The starting design is a nanobody of 124 residues, set against an IDEAL domain-containing protein from Jeotgalibacillus. Every structure here is a prediction, and every binding outcome is inferred from those predictions without measurement.

Target: MLLMIKMMKPFYTLQEGNDLKLVFAYQYFSVVKGTEVYQFIPVESNEIRINLKTKQIENLTDIFVFQRGTRIFRIPLFQLLQISDLIDHLKSITTFYIQEAKTLAEAESFNEEIFHLEIQNLQRLIDKALSDGDREMFMLLTDKLKAEEAAH

Starting design: QVQLVESGGGLVQAGDSLRVSCAGSGFFFEADFAGWFRQAPGKEREFVASINLKGLAVYADSVRGRFTISRDNAESMMYLQMNSLKPEDTAVYYCAAQTLDDDDDEYYFEFNYWGQGTQVTVSS

Co-folded model of the target and the binder:
Amino acid sequence: MLLMIKMMKPFYTLQEGNDLKLVFAYQYFSVVKGTEVYQFIPVESNEIRINLKTKQIENLTDIFVFQRGTRIFRIPLFQLLQISDLIDHLKSITTFYIQEAKTLAEAESFNEEIFHLEIQNLQRLIDKALSDGDREMFMLLTDKLKAEEAAH
Amino acid sequence: QVQLVESGGGLVQAGDSLRVSCAGSGFFFEADFAGWFRQAPGKEREFVASINLKGLAVYADSVRGRFTISRDNAESMMYLQMNSLKPEDTAVYYCAAQTLDDDDDEYYFEFNYWGQGTQVTVSS
């Protein structure tokens, strides 16, 4: 590995559905070659575009430019991926967005399970009230069951 | 002087598989990057896949999951296994290689060595 990421913090991110755009600025993107630090300069590309569903990088041939004094190198993103630890940093950044989507889906599934359990319990209590001959409790519980089902 | 020679192109049906090869001479076994590009008629040459000296591969989105690049440094060979071929894959396929020079004050990451290409035609 010829390069190490020293710092990589998006200046801002933009997400539209499954499309994630990481936009970089000078201060927060740098690499180390040997003992020398090179700073990103946004003279060509300044973004990495990722599809969060496929986990694929969409702009592999975009050129990134790094500079240290009079030394400049231009590298396409796919080569930067191959000679640096960039993929590890990208995985770390994107894990947050992927986990957030998964957590929301899990919360929705859990809420549906709770609803079904509540309905089952109300049905059990209704059957008990009917067996006990408790007309007042039966009417209360059937009214509550109807309200819960309507509110869902 | 490095020379790259592709082979294995041909005419196949959609859904078929095909393996193209790139034979290198000279210092190809030391190339920091090797890769495949393709050019369809009337289009610009486009990136297909690349593999570094340590075997880390990167693929264009249009071929990921269908194509596999591999490299045999001892034999100075590179391969592209193309599965589930589509008419859109019809192109001249070029192998390419690059070495890095760490001592330059300015350098550009560009493929330095190119083959003459092999035709892949996928009929519907």
């Amino acid at each position: 590995m010829l390069l190490m990421i020293k710092m990589m913090k998006p200046f801002y991110t933009l997400q539209e559905g499954n499309d994630l755009k990481l936009v970089f600025a000078y201060q927060y993107f740098s690499v180390v070659k040997g003992t020398e630090v090179y700073q990103f300069i946004p003279v060509e590309s300044n973004e990495i575009r990722i599809n969060l569903k496929t986990k694929q990088i969409e702009n592999l041939t975009d050129i990134f430019v790094f500079q240290r004094g009079t030394r400049i190198f231009r590298i396409p993103l796919f080569q930067l991926l191959q000679i640096s630890d960039l993929i590890d940093h990208l995985k770390s950044i994107t894990t947050f967005y992927i986990q957030e989507a998964k957590t929301l889906a899990e919360a929705e599934s859990f809420n549906e399970e709770i609803f079904h359990l509540e309905i089952q319990n109300l049905q059990r209590l209704i059957d008990k009230a009917l067996s006990d001959g408790d007309r007042e409790m039966f009417m209360l519980l059937t009214d509550k069951l109807k309200a819960e089902e309507a509110a869902h | 002087q490095v020379q790259l020679v592709e082979s294995g192109g041909g005419l196949v049906q959609a859904g078929d598989s095909l393996r193209v090869s790139c034979a290198g001479s000279g210092f190809f076994f030391e190339a920091d990057f090797a890769g495949w590009f393709r050019q369809a008629p009337g289009k610009e040459r486009e990136f297909v896949a690349s593999i570094n000296l340590k075997g880390l591969a990167v693929y264009a989105d249009s071929v990921r999951g269908r194509f596999t690049i591999s490299r045999d440094n001892a034999e100075s060979m590179m391969y592209l296994q193309m599965n589930s071929l589509k008419p859109e894959d019809t192109a001249v396929y070029y192998c390419a290689a690059q070495t890095l020079d760490d001592d330059d004050d300015e350098y550009y990451f560009e493929f330095n060595y190119w083959g003459q290409g092999t035709q892949v035609t996928v009929s519907s």

Residues are numbered sequentially along each chain, without an antibody numbering scheme. The binder's CDR3 pairs backbone to backbone with a target strand at Ile72 and Arg74. CDR1, CDR2 and part of the framework gather around the target's helical Phe78, Gln79, Gln82 and Ile83. All substitutions are in the binder, each made on the best design so far.

Problem: Asn52 in CDR2 rests against the target's Gln82 and hydrogen-bonds to its backbone. What does Asn52 to Gly do?

Solution: Predicted affinity decreases sharply, and the starting design stays. No reliable pose emerges. Glycine has no side chain to supply either contact, and it may also loosen the loop.

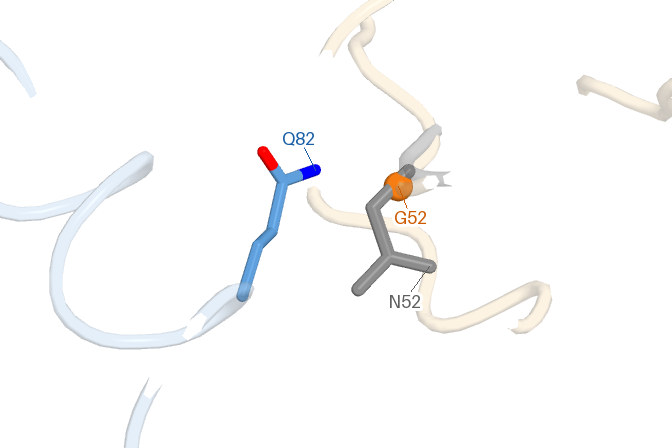
Asn52 to Gly beside Gln82, with the old side chain gray, the new one orange and the target's residues blue. Each close-up shows one of several predicted models, with close polar atoms joined by dashes; the discussion ignores those that don't recur across predictions.

Problem: Phe33 in CDR1 lies against the target's Gln79, Gln82 and Ile83, while Asp103 in CDR3 grazes its Arg71. What follows from Phe33 to Asp with Asp103 to Tyr?

Solution: The pair is predicted to impair binding severely and is dropped. The binder cannot be placed with confidence. Replacing a well-packed ring with a charge is the likelier cause, though neither substitution is tested alone.

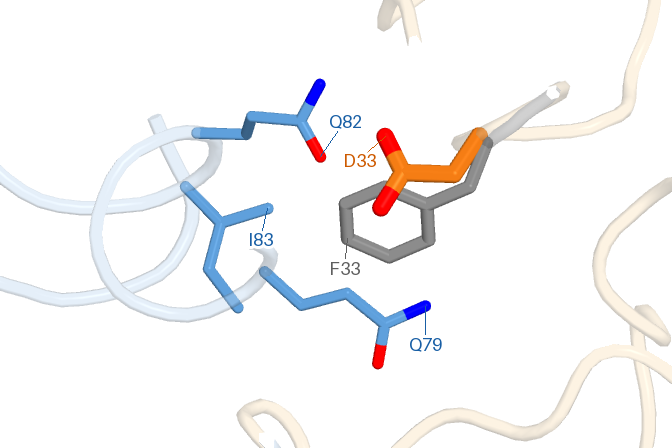
Phe33 to Asp, overlaid on the earlier pose, with Gln79, Gln82 and Ile83.

Problem: Leu56 in CDR2 touches the target's Gln82 and hydrogen-bonds to it through its own backbone. How does Leu56 to Ile fare?

Solution: It outperforms in silico and is carried forward. Isoleucine makes the same contacts, so they do not explain the gain. Its branching near the backbone might steady the loop.

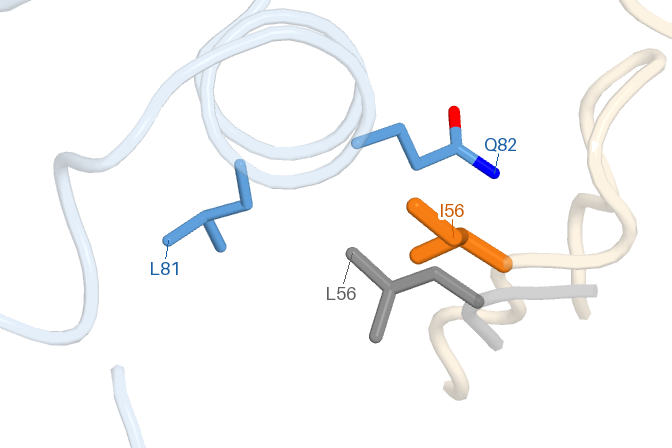
Leu56 to Ile near Leu81 and Gln82.

Problem: Phe111 in CDR3 meets the target's Phe78. What happens with Phe111 to Val?

Solution: The predicted effect is strongly negative, so Phe111 stays. The pose becomes uncertain, perhaps because valine is too short to replace the contact between two rings.

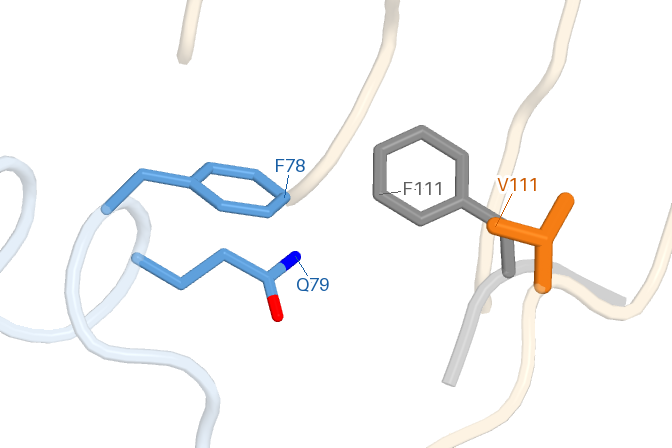
Phe111 to Val, overlaid on the earlier pose, with Phe78 and Gln79.

Problem: Ile56 holds the packing and backbone hydrogen bond with the target's Gln82. What about Ile56 to Ser?

Solution: This candidate is far inferior by the score and is set aside, with no dependable pose. Serine could still offer the backbone bond, which suggests that side-chain bulk matters here.

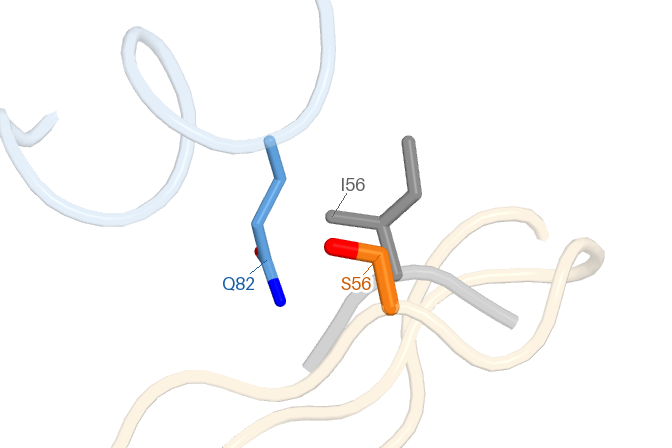
Ile56 to Ser beside Gln82.

Problem: Tyr59 in CDR2 brushes the target's Leu60, and Phe111 leans on its Phe78. What do Tyr59 to Phe and Phe111 to Gly do together?

Solution: Predicted affinity decreases steeply, and neither is kept. The model finds no convincing placement. Given the valine result, losing the ring at 111 probably matters more than losing a peripheral hydroxyl.

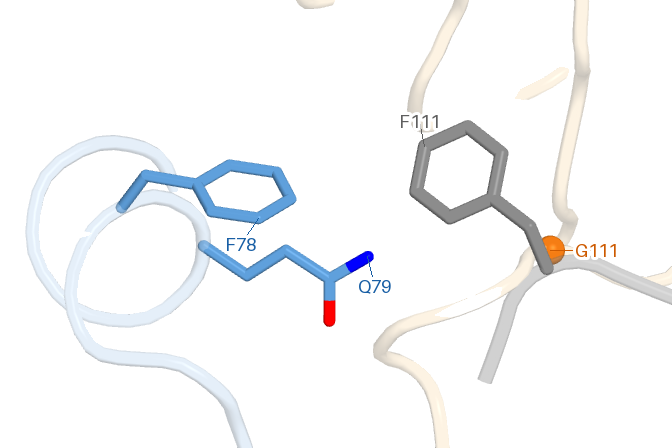
Phe111 to Gly with Phe78 and Gln79.

Problem: In CDR3, Glu106 skims the target's Thr70 and Ile72. Tyr107 contacts the target's Met1, Lys33 and Phe73, hydrogen-bonds to Lys33, and pairs with the backbone of Ile72 and Arg74. What comes of Glu106 to Tyr with Tyr107 to Ile?

Solution: The pair is predicted to improve binding and joins the best design so far. Tyr106 settles against Ile72, while Ile107 keeps the strand pairing and the Phe73 contact. The binder's Asp102 takes up contacts with Met1 and Lys33. Isoleucine suits strands, and a ring suits nonpolar Ile72, but this candidate cannot separate their contributions.

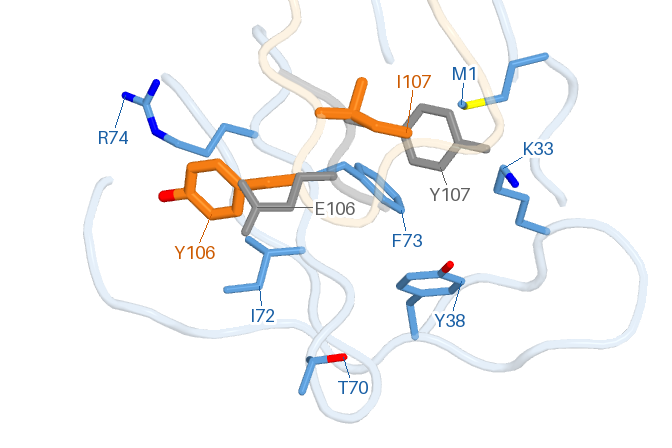
Glu106 to Tyr and Tyr107 to Ile, with Met1, Lys33, Ile72, Phe73 and Arg74.

Problem: Tyr106 covers the target's Ile72. Phe109 in CDR3 sits among the target's Met1, Phe73, Arg74, Ile75, Gln79 and Ile83, pairing with the Arg74 backbone. How do Tyr106 to Glu and Phe109 to Ser fare?

Solution: They underperform by a wide margin in silico and are discarded. Glu106 hardly reaches Ile72, and Asp102 loses its contacts. Ser109 keeps the pairing and gains a backbone hydrogen bond to Gln79, but packs only against Ile75. Emptying this largely nonpolar site probably accounts for much of the loss.

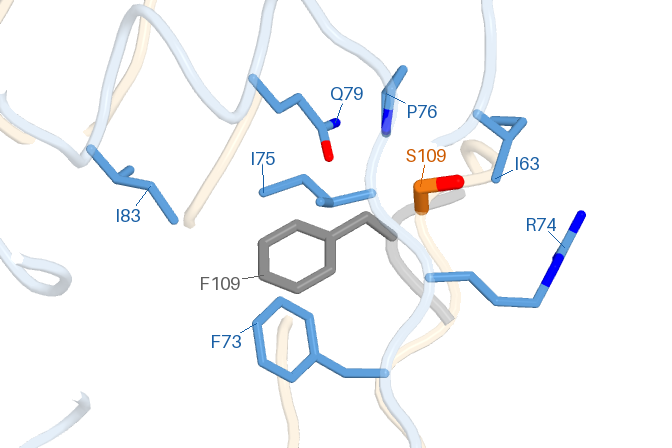
Phe109 to Ser with Phe73, Arg74, Ile75, Gln79 and Ile83.

Problem: Ser50 in CDR2 touches the target's Phe78 and hydrogen-bonds to its Gln82, while Phe109 fills the site by Phe73 and Ile75. What is the effect of Ser50 to Gln with Phe109 to Gln?

Solution: The predicted effect is heavily negative, and both are left behind. No trustworthy pose results. Glutamine may crowd position 50, be too polar for 109, or both.

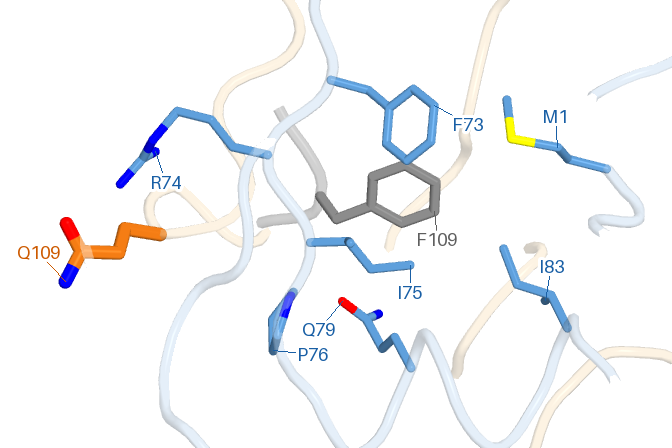
Phe109 to Gln, overlaid on the earlier pose, with Met1, Phe73, Ile75 and Ile83.

Problem: Asn52 still touches the target's Gln82 and bonds to its backbone. What does Asn52 to Ala do?

Solution: Predicted affinity decreases, so asparagine remains. Alanine preserves contact with Gln82 but cannot make the hydrogen bond, and the binder's Asp61 leaves the target's Gln56. The milder loss than with glycine suggests that both packing and bonding count.

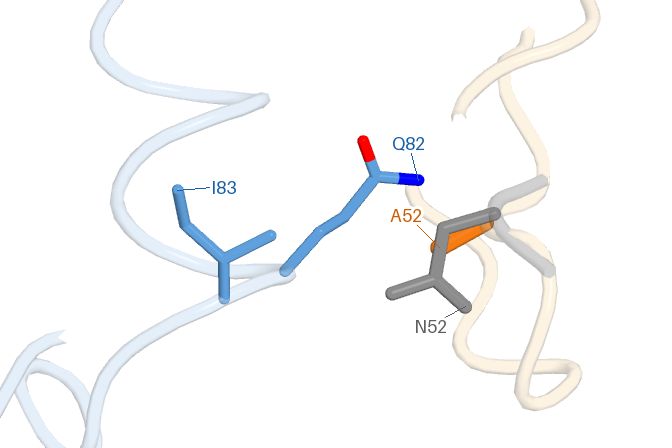
Asn52 to Ala with Gln82 and Ile83.

Problem: Phe111 remains against the target's Phe78. How does Phe111 to Leu compare?

Solution: It is markedly inferior by the score and is not retained. Leucine loses Phe78 and only grazes Gln79. The binder's Phe33 and Phe37 now meet Phe78, while Phe33 loses Ile83 and Phe47 loses Thr61. A sizeable nonpolar side chain apparently cannot stand in for the ring.

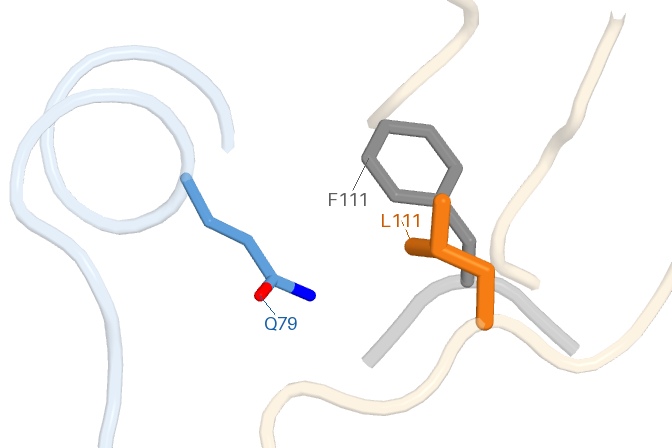
Phe111 to Leu near Gln79, with the old binder overlaid on the new pose.

Problem: In CDR3, Leu100 has no lasting target contact, and Tyr108 lies along the target's Arg74. What follows from Leu100 to Ile with Tyr108 to Asp?

Solution: Predicted affinity increases, and both are carried forward. Ile100 just reaches Met1. Asp108 forms a salt bridge with Arg74, as does the binder's Glu110, which also meets Ile63. At the target's Gln79, a backbone hydrogen bond from Phe109 replaces that residue's packing and the bond from Gln98. Charge pairing is a plausible reason for the gain, although Asp108 is not tested alone.

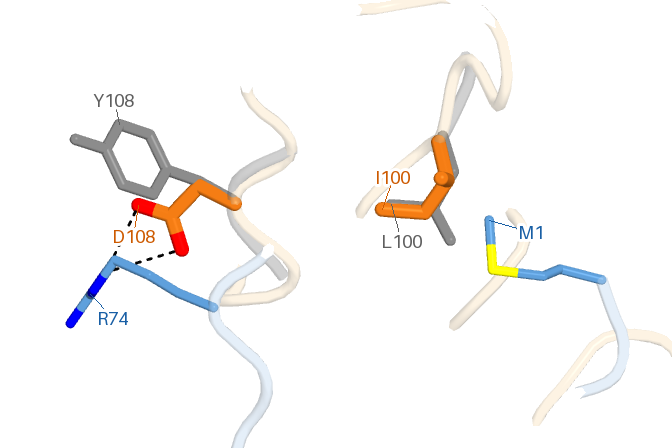
Tyr108 to Asp and Leu100 to Ile, with Arg74 and Met1.

Problem: Ile107 pairs with the target's strand and touches its Phe73. What happens with Ile107 to Tyr alone?

Solution: The substitution is predicted to impair binding greatly, so isoleucine stays. Tyrosine keeps the pairing but loses Phe73. Asp102 gains a salt bridge with Lys33, while Glu110 loses Ile63 and Arg74. In this version of the loop, the compact side chain seems to seat the strand better.

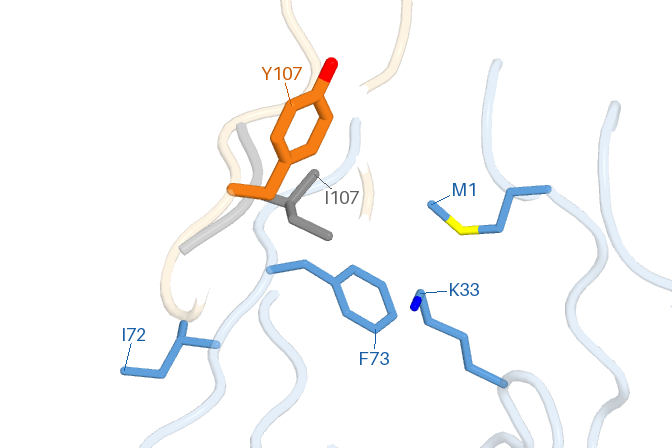
Ile107 to Tyr with Met1, Lys33, Ile72 and Phe73.

Problem: Phe111 adjoins the target's Phe78. What about Phe111 to Ser?

Solution: It underperforms badly in silico and is dropped. The pose is unresolved, consistent with a need for an aromatic ring here.

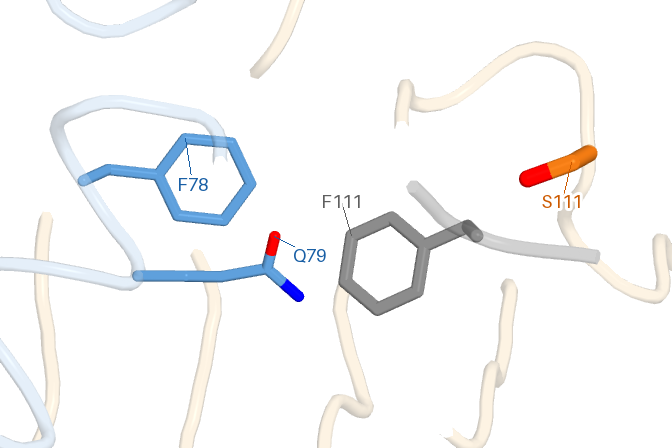
Phe111 to Ser, overlaid on the earlier pose, with Phe78 and Gln79.

Problem: Ile56 contacts the target's Gln82, and Ile107 its Phe73 and the neighbouring backbone. What do Ile56 to Arg and Ile107 to Tyr do?

Solution: The predicted effect is strongly negative, and neither is adopted. Arg56 keeps its hold on Gln82 and adds hydrogen bonds to the backbone of Leu81 and Ser84, but Tyr107 again misses Phe73. Tyrosine alone causes a large loss, so arginine's own effect is unclear.

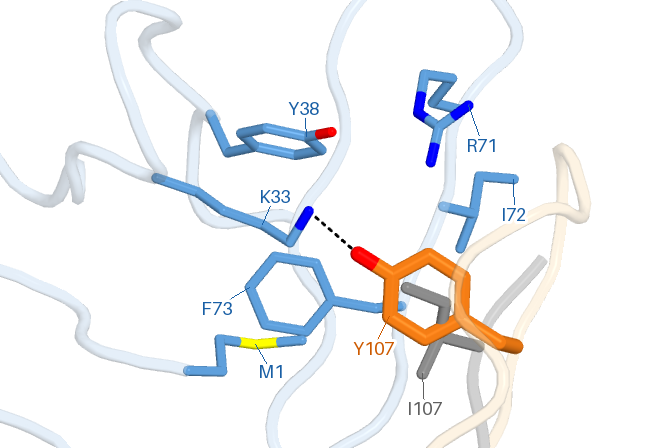
Ile107 to Tyr with Met1, Lys33, Arg71, Ile72 and Phe73.

The best design overall carries Leu56 to Ile, Leu100 to Ile, Glu106 to Tyr, Tyr107 to Ile and Tyr108 to Asp. It is far superior to the start by the score, with a confidently predicted interface.

Final design: QVQLVESGGGLVQAGDSLRVSCAGSGFFFEADFAGWFRQAPGKEREFVASINLKGIAVYADSVRGRFTISRDNAESMMYLQMNSLKPEDTAVYYCAAQTIDDDDDYIDFEFNYWGQGTQVTVSS

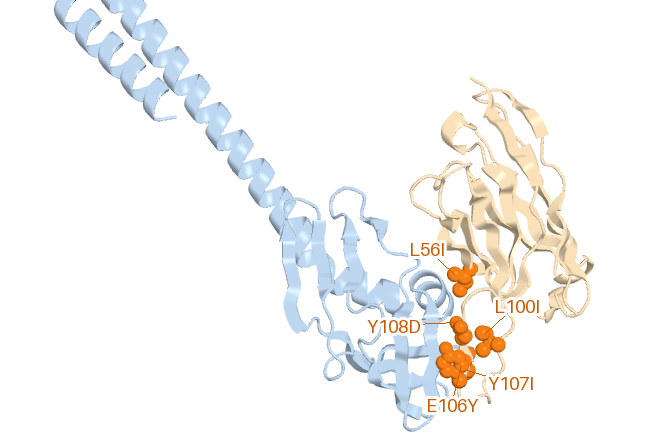
The final complex, with the target pale blue, the binder pale orange and the side chains that differ from the start as orange spheres.

Against the target's helix, the predictions favor phenylalanine at binder position 111 facing Phe78, a hydrogen-bonding asparagine at 52, and isoleucine at 56 beside Gln82. Along the target's strand, they favor backbone pairing with Ile72 and Arg74, with isoleucine at 107 against Phe73. Evidence from paired substitutions also supports rings at binder positions 33, 106 and 109, a small serine at 50, and an acidic residue at 108 joining Glu110 at the target's Arg74. They disfavor shrinking 52, serine at 56, tyrosine at 107, and small, polar or aliphatic replacements for the ring at 111.